Student: A tyrosine in a helix, right after a proline, stands out at this site on a DRTGG domain-containing protein from an Erysipelotrichaceae bacterium.

The target is: MKLQSMIGLLQATPVTVNDPYIAFKEYLYVSCTDLMSDALAMICTNPAQTILLTGLANGQALRTAEMMDINVIILCRNKTLSEDNIDLATSMEMNVFTTSLPMFEAVGVLYKEGLKTATRNDDQNI

The starting nanobody is: QVQLVESGGGLVRTGGSLRLSCAASGSGAAIVEAKWYRQAPGLQREWIATIWKLFSPRYASSVEGRFTGSRENEETVYLYLNNLEPEDTAVYYCEVLILKSRETYWGQGTQVTVSS

Backbone model:
């Protein structure tokens, strides 16, 4: 699914966009967690086609996405970033959006459209 | 070759409104991202708004709720300046990223002057 379509379905709004061309990129997988150690344990997927979906709007979430080579974060429940964290996201070239949806509903929308968990065995098993 | 034309500046009273325009011309001049900046005399250039082709616009806190960005078409964006204050007096600049060329262009700026 193109990111543009995902953002439209979630009615998500930009917190910061460092590459406006990501609107045309395809994403197939969702890493969905508020526990960043669990997100890192899912690193066996295709990070270039994976988004991080989380309710944690902080520097740890940004650093975790960077370590996973994920370039898109979608925040739940209208959470946003502080100015310091917007600066951090910019330094990483991270793209961050926010949706009013709670995590379960955001996952439900994306799952219905055929997106898969980042831990699927389509490419690799641990 | 893309050319960028800014317009819509002028003199307006406090509480007045203006519509700034940023228009790209030339073959393949579709705008993917337009950033609006302003610079008052003796101050640093300040980012005020970003208008994307495919995402909702974003605003600096200093202008949020008063300024509204929109797209007229693929080549033209507007910035509506409402409830203007003397502090909004500046030269307003548009920087555009062109979809096909992936190149950025700047306008020469348009003067906005808000009188008491």
């Amino acid at each position: 699914m193109k990111l543009q379509s995902m953002i439209g379905l979630l009615q998500a709004t930009p917190v910061t966009v460092n590459d406006p061309y990501i609107a045309f990129k395809e994403y197939l997988y969702v890493s969905c967690t508020d526990l960043m150690s669990d997100a890192l344990a899912m690193i066996c997927t295709n990070p270039a086609q994976t988004i991080l979906l989380t309710g944690l709007a902080n520097g740890q979430a940004l650093r975790t996405a960077e370590m996973m080579d994920i370039n898109v974060i979608i925040l739940c429940r209208n959470k946003t970033l502080s100015e310091d964290n917007i600066d951090l996201a910019t330094s990483m070239e991270m793209n961050v959006f926010t949706t009013s949806l709670p995590m379960f509903e955001a996952v439900g929308v994306l799952y219905k459209e055929g997106l898969k968990t980042a831990t699927r065995n389509d490419d690799q098993n641990i | 070759q893309v050319q960028l034309v800014e317009s819509g500046g002028g003199l307006v009273r406090t509480g007045g409104s203006l519509r700034l325009s940023c228009a790209a011309s030339g073959s393949g001049a579709a705008i993917v991202e337009a950033k609006w900046y302003r610079q008052a005399p003796g101050l640093q250039r300040e980012w005020i708004a970003t208008i994307w082709k495919l995402f909702s616009p974003r605003y600096a806190s200093s202008v949020e709720g008063r300024f509204t960005g929109s797209r007229e078409n693929e080549e033209t964006v507007y910035l509506y300046l409402n409830n203007l204050e003397p502090e909004d007096t500046a030269v307003y600049y548009c920087e555009v990223l062109i979809l096909k060329s992936r190149e950025t262009y700047w306008g020469q700026g348009t003067q906005v002057t808000v009188s008491s």

How do they meet?

Tutor: Every structure and outcome here is a prediction, with no binding measurement behind it. Numbering runs sequentially along each chain, with no antibody scheme. That tyrosine, Y21, touches the binder's CDR3 residues L97, L99 and R102, and hydrogen-bonds with the backbone of I98 and L99. In CDR1, V32 meets target Y21 and E33 meets target P20. CDR2 lays W52, L54 and F55 over a largely nonpolar target patch including P14, V17, A23 and F24, while binder R58 hydrogen-bonds to the target backbone at V15.

Student: Call the best design so far the parent. What does the CDR2 replacement S56R do?

Tutor: It scores far below the parent. Serine only grazes target T13 and P14, and with arginine the binder has no reliable placement. A long, charged side chain may be hard to accommodate there.

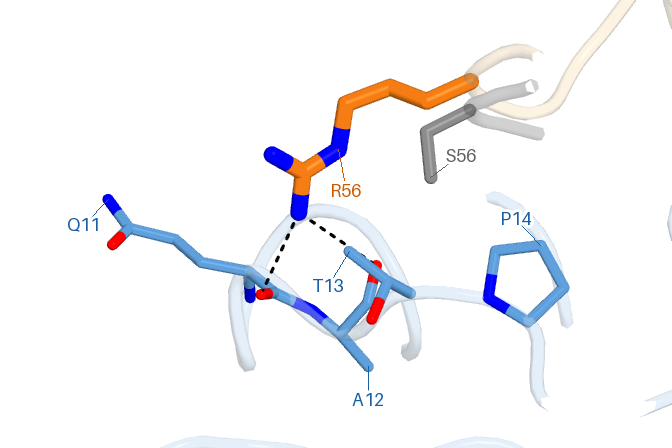
S56R near target Q11, A12, T13 and P14, with the old side chain gray, the new one orange and target residues blue. Throughout, dashed lines are the polar contacts of just the one model drawn; the description keeps to bonds found in a majority of the models.

Student: And K100E, in CDR3?

Tutor: That candidate scores about level with the parent and is not kept. Neither side chain holds a lasting target contact, which may be why reversing the charge matters little, though binder F55 newly reaches target I22.

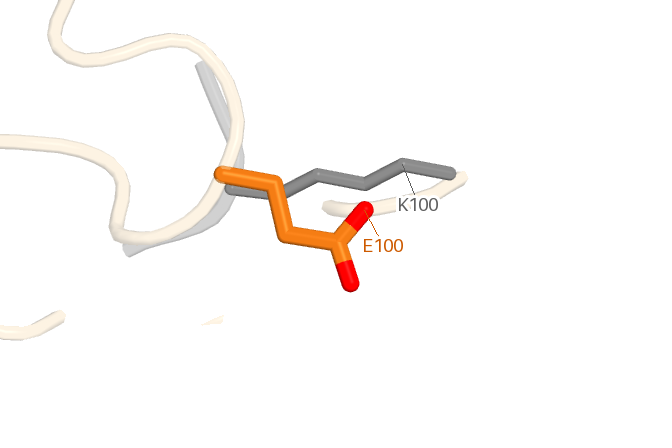
K100E, with no target residue close enough to draw.

Student: What about I98M/R102W in the same loop?

Tutor: The pair scores far below the parent. Both original residues engage target Y21, I98 through its backbone, and the candidate's docking is uncertain. Either replacement could be responsible.

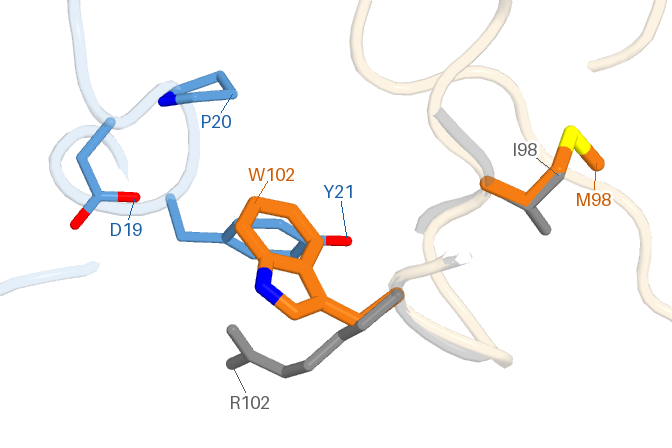
I98M/R102W laid onto the parent's pose, near target D19, P20 and Y21.

Student: How does W52V/L99M fare?

Tutor: Far below the parent, with no dependable pose. Binder W52 covers target P14 and V17, and binder L99 lies against target Y21 and F24. Valine offers much less surface and methionine is more flexible, but their effects cannot be separated here.

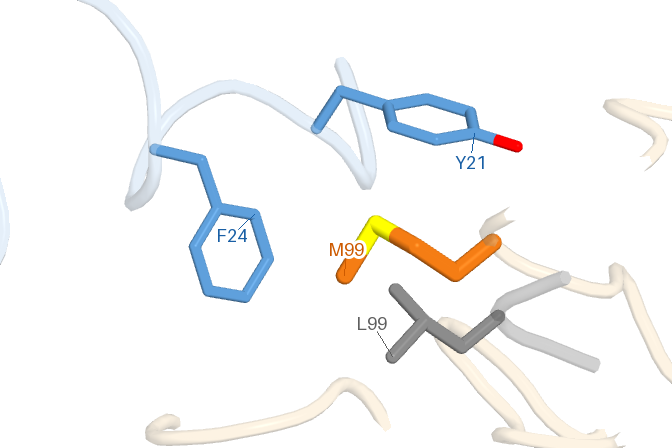
L99M beside target Y21 and F24.

Student: And W52Y alone?

Tutor: This also scores far below the parent, and its position on the target is unresolved. Tyrosine is still aromatic, so target P14 and V17 seem to need the broader double ring of tryptophan.

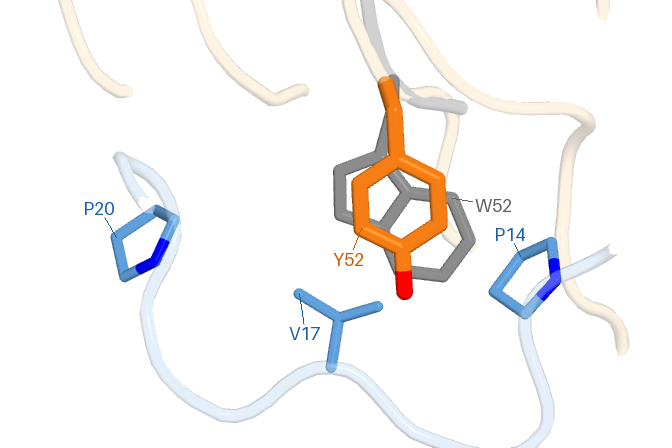
W52Y beside target P14, V17 and P20.

Student: What happens with R102I?

Tutor: It scores far below the parent. Arginine rests against target Y21, whereas isoleucine leaves no trustworthy docking. A short, branched side chain probably cannot lie along the ring as arginine can.

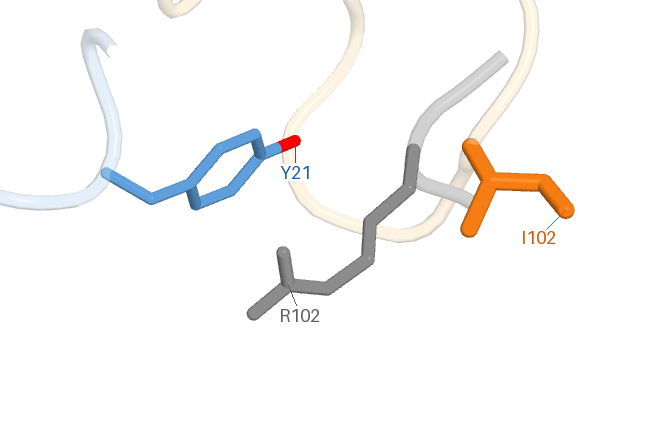
R102I laid onto the parent's pose, beside target Y21.

Student: What of E33Q/F55L, spanning CDR1 and CDR2?

Tutor: Together they score far below the parent, without a settled pose. Binder E33 touches target P20, and F55 nestles among target I7, P14, V17, A23 and F97. Leucine may underfill that hollow, although losing the glutamate's charge could matter too.

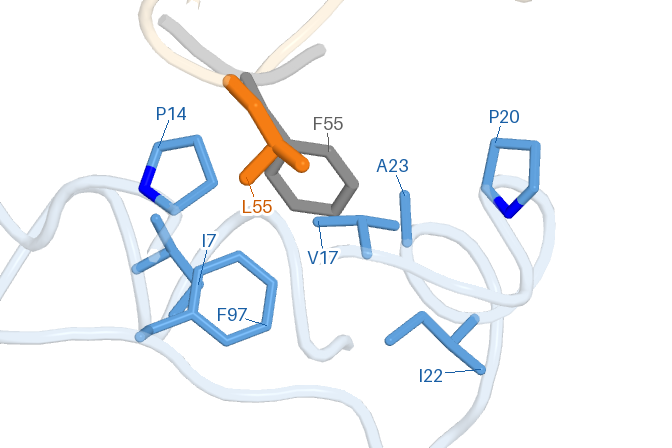
F55L laid onto the parent's pose, among target I7, P14, V17, P20, I22, A23 and F97.

Student: And R58E, in CDR2?

Tutor: The candidate scores far below the parent and cannot be placed reliably. Arginine can donate a hydrogen bond to the backbone carbonyl of target V15. Glutamate cannot, which plausibly contributes.

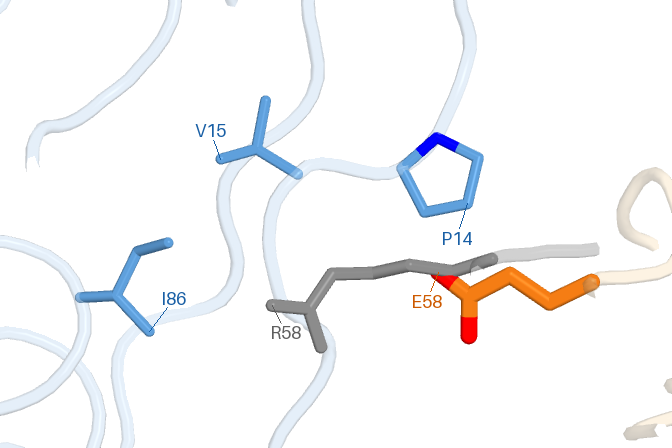
R58E near target P14, V15 and I86.

Student: What does E33W do?

Tutor: It scores above the parent and takes its place. Position 33 trades contact with target P20 for a hydrogen bond to target N18, and the binder shifts. Its V32 moves from target Y21 to N18 and P20, and its W52 gains target V15. Binder L54 leaves target Q4, and R58 loses its hydrogen bond. The gain may therefore belong to the whole rearrangement.

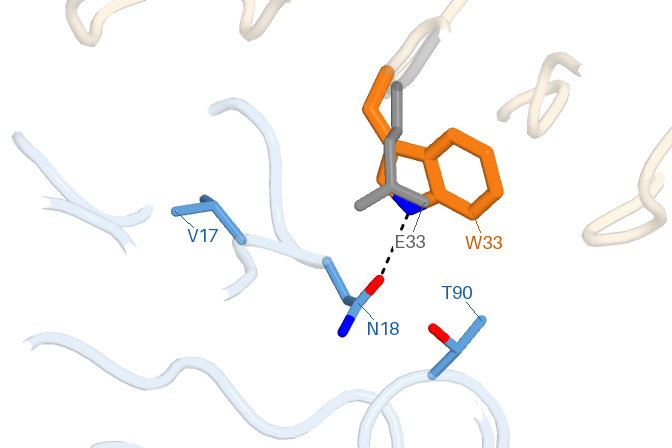
E33W with the old binder laid onto the new pose, near target V17, N18 and T90.

Student: On that parent, how does V32L do?

Tutor: It scores far below. Valine sits against target N18 and P20, and leucine gives no credible pose. Perhaps the shifted arrangement lacks room for the extra carbon.

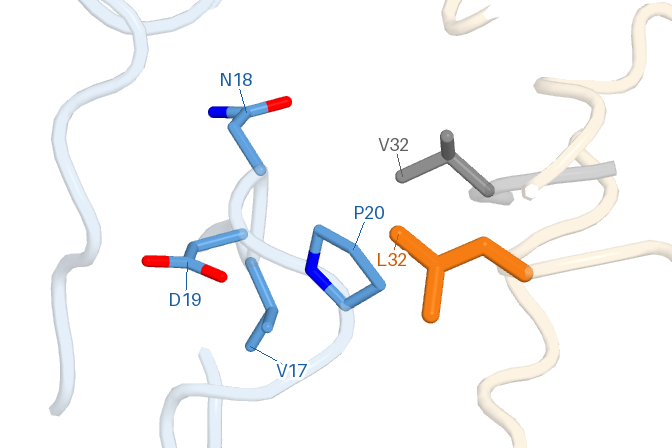
V32L near target V17, N18, D19 and P20.

Student: And A30G/V32L/W33E, all in CDR1?

Tutor: This one scores above the parent, and all three are carried forward. The binder shifts again: restored E33 returns from target N18 to P20, and L32 spans target P20, Y21 and F24. Binder R58 recovers its hydrogen bond, and L54 and L97 regain target Q4 and P20, respectively. Binder W52 gives up target V15 and T16, and K53 leaves target P20. Position 30 makes no stable contact either way. Leucine apparently suits this nonpolar patch when its neighbours permit, and glycine may help the loop adjust.

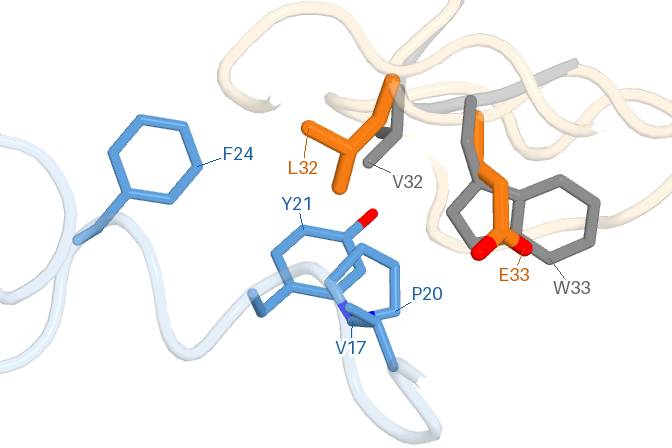
V32L and W33E with the old binder laid onto the new pose, near target V17, P20, Y21 and F24.

Student: What about L54A/K100E?

Tutor: It scores above the parent and becomes the new one. Alanine keeps target Q4 but gives up A23 and F24, binder L97 loses target P20, and E100 stays unengaged. These losses do not explain the gain. K100E is neutral on the starting design, which hints that the smaller residue at 54 helps, but no candidate isolates it.

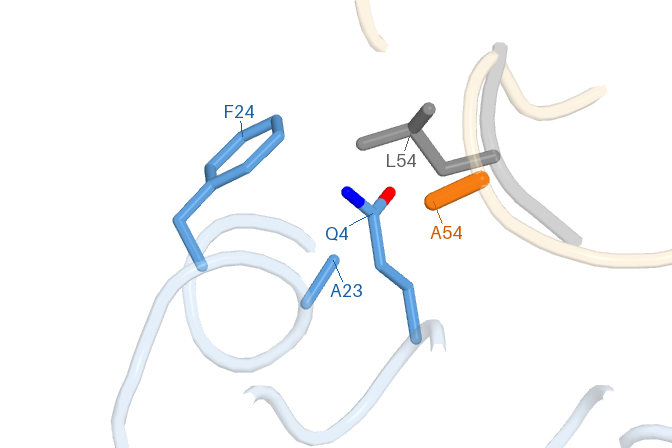
L54A beside target Q4, A23 and F24.

Student: How does L32I/A54L/S56K compare?

Tutor: It scores far below the parent. Binder I32 keeps leucine's partners, L54 exchanges target Q4 for A23 and F24, and L97 regains target P20. K56 presses against target T13, where serine only skims A12 to P14. Together with S56R, this suggests that long positive side chains fit poorly at 56, though restoring L54 may also cost something.

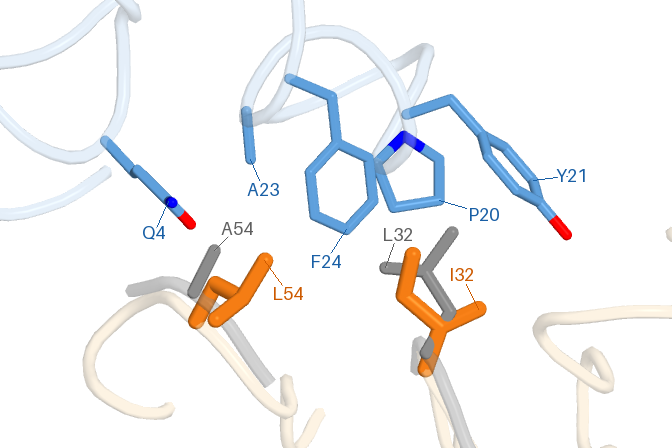
L32I and A54L near target Q4, P20, Y21, A23 and F24.

Student: And L32I/K53L/S56G?

Tutor: That scores on a par with the parent, which stays. Binder I32 again covers target P20, Y21 and F24. In CDR2, lysine's contact with target F24 fades to a brush with L53, and G56 just reaches target P14. Isoleucine thus looks tolerable at 32, pointing to 54 or 56 for the previous drop.

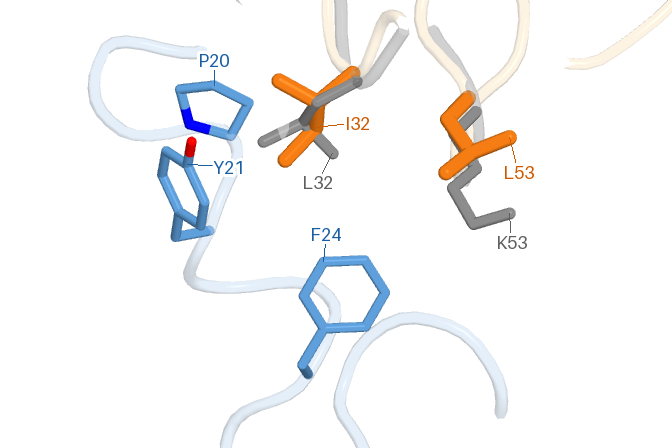
L32I and K53L near target P20, Y21 and F24.

Student: What does R58Y give?

Tutor: A candidate scoring far below the parent. Tyrosine lies against target P14 and T16, but the hydrogen bond to V15 is gone. Binder E33 loses target P20 as L97 gains it, and F55 swaps target V17 for I22. Ring packing seemingly cannot replace what arginine supplies.

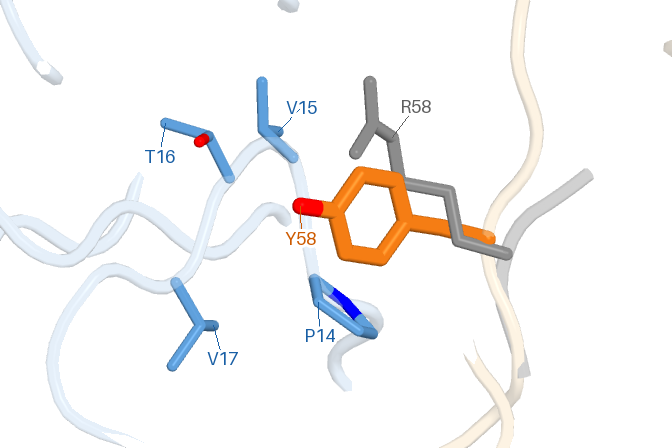
R58Y beside target P14, V15, T16 and V17.

Student: Which design comes out best overall?

Tutor: The one carrying A30G/V32L/L54A/K100E, which scores far above the start and has a confidently predicted interface.

Its sequence is: QVQLVESGGGLVRTGGSLRLSCAASGSGAGILEAKWYRQAPGLQREWIATIWKAFSPRYASSVEGRFTGSRENEETVYLYLNNLEPEDTAVYYCEVLILESRETYWGQGTQVTVSS

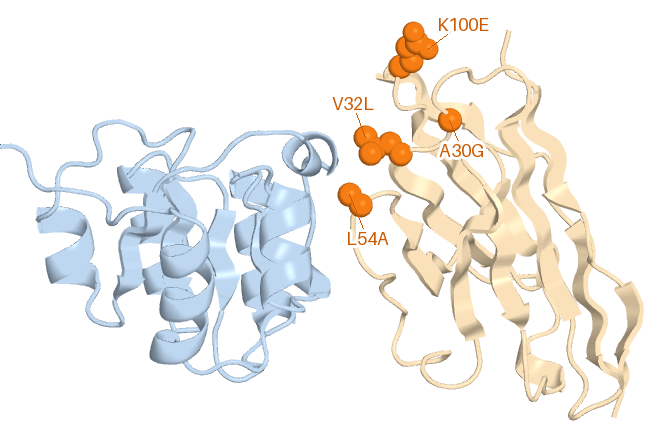
The final complex, with the target pale blue, the binder pale orange and side chains that differ from the start as orange spheres.

Student: So what does this target want from a binder?

Tutor: The predictions favor surrounding target Y21 with binder L97, L99 and a long arginine at 102, plus backbone hydrogen bonds from 98 and 99. Leucine at 32, or probably isoleucine, extends that cover over target P20 and F24 when G30 and E33 accompany it. In CDR2 they favor tryptophan at 52 over target P14 and V17, and arginine at 58 for the target backbone at V15. Phenylalanine at 55 fills the nonpolar hollow, though its importance is not isolated.

Small residues appear preferable at 54 and 56, while 100 accepts either charge. The predictions argue against shrinking W52, replacing the arginine at 58 or 102, putting a long positive side chain at 56, or pairing L32 with W33.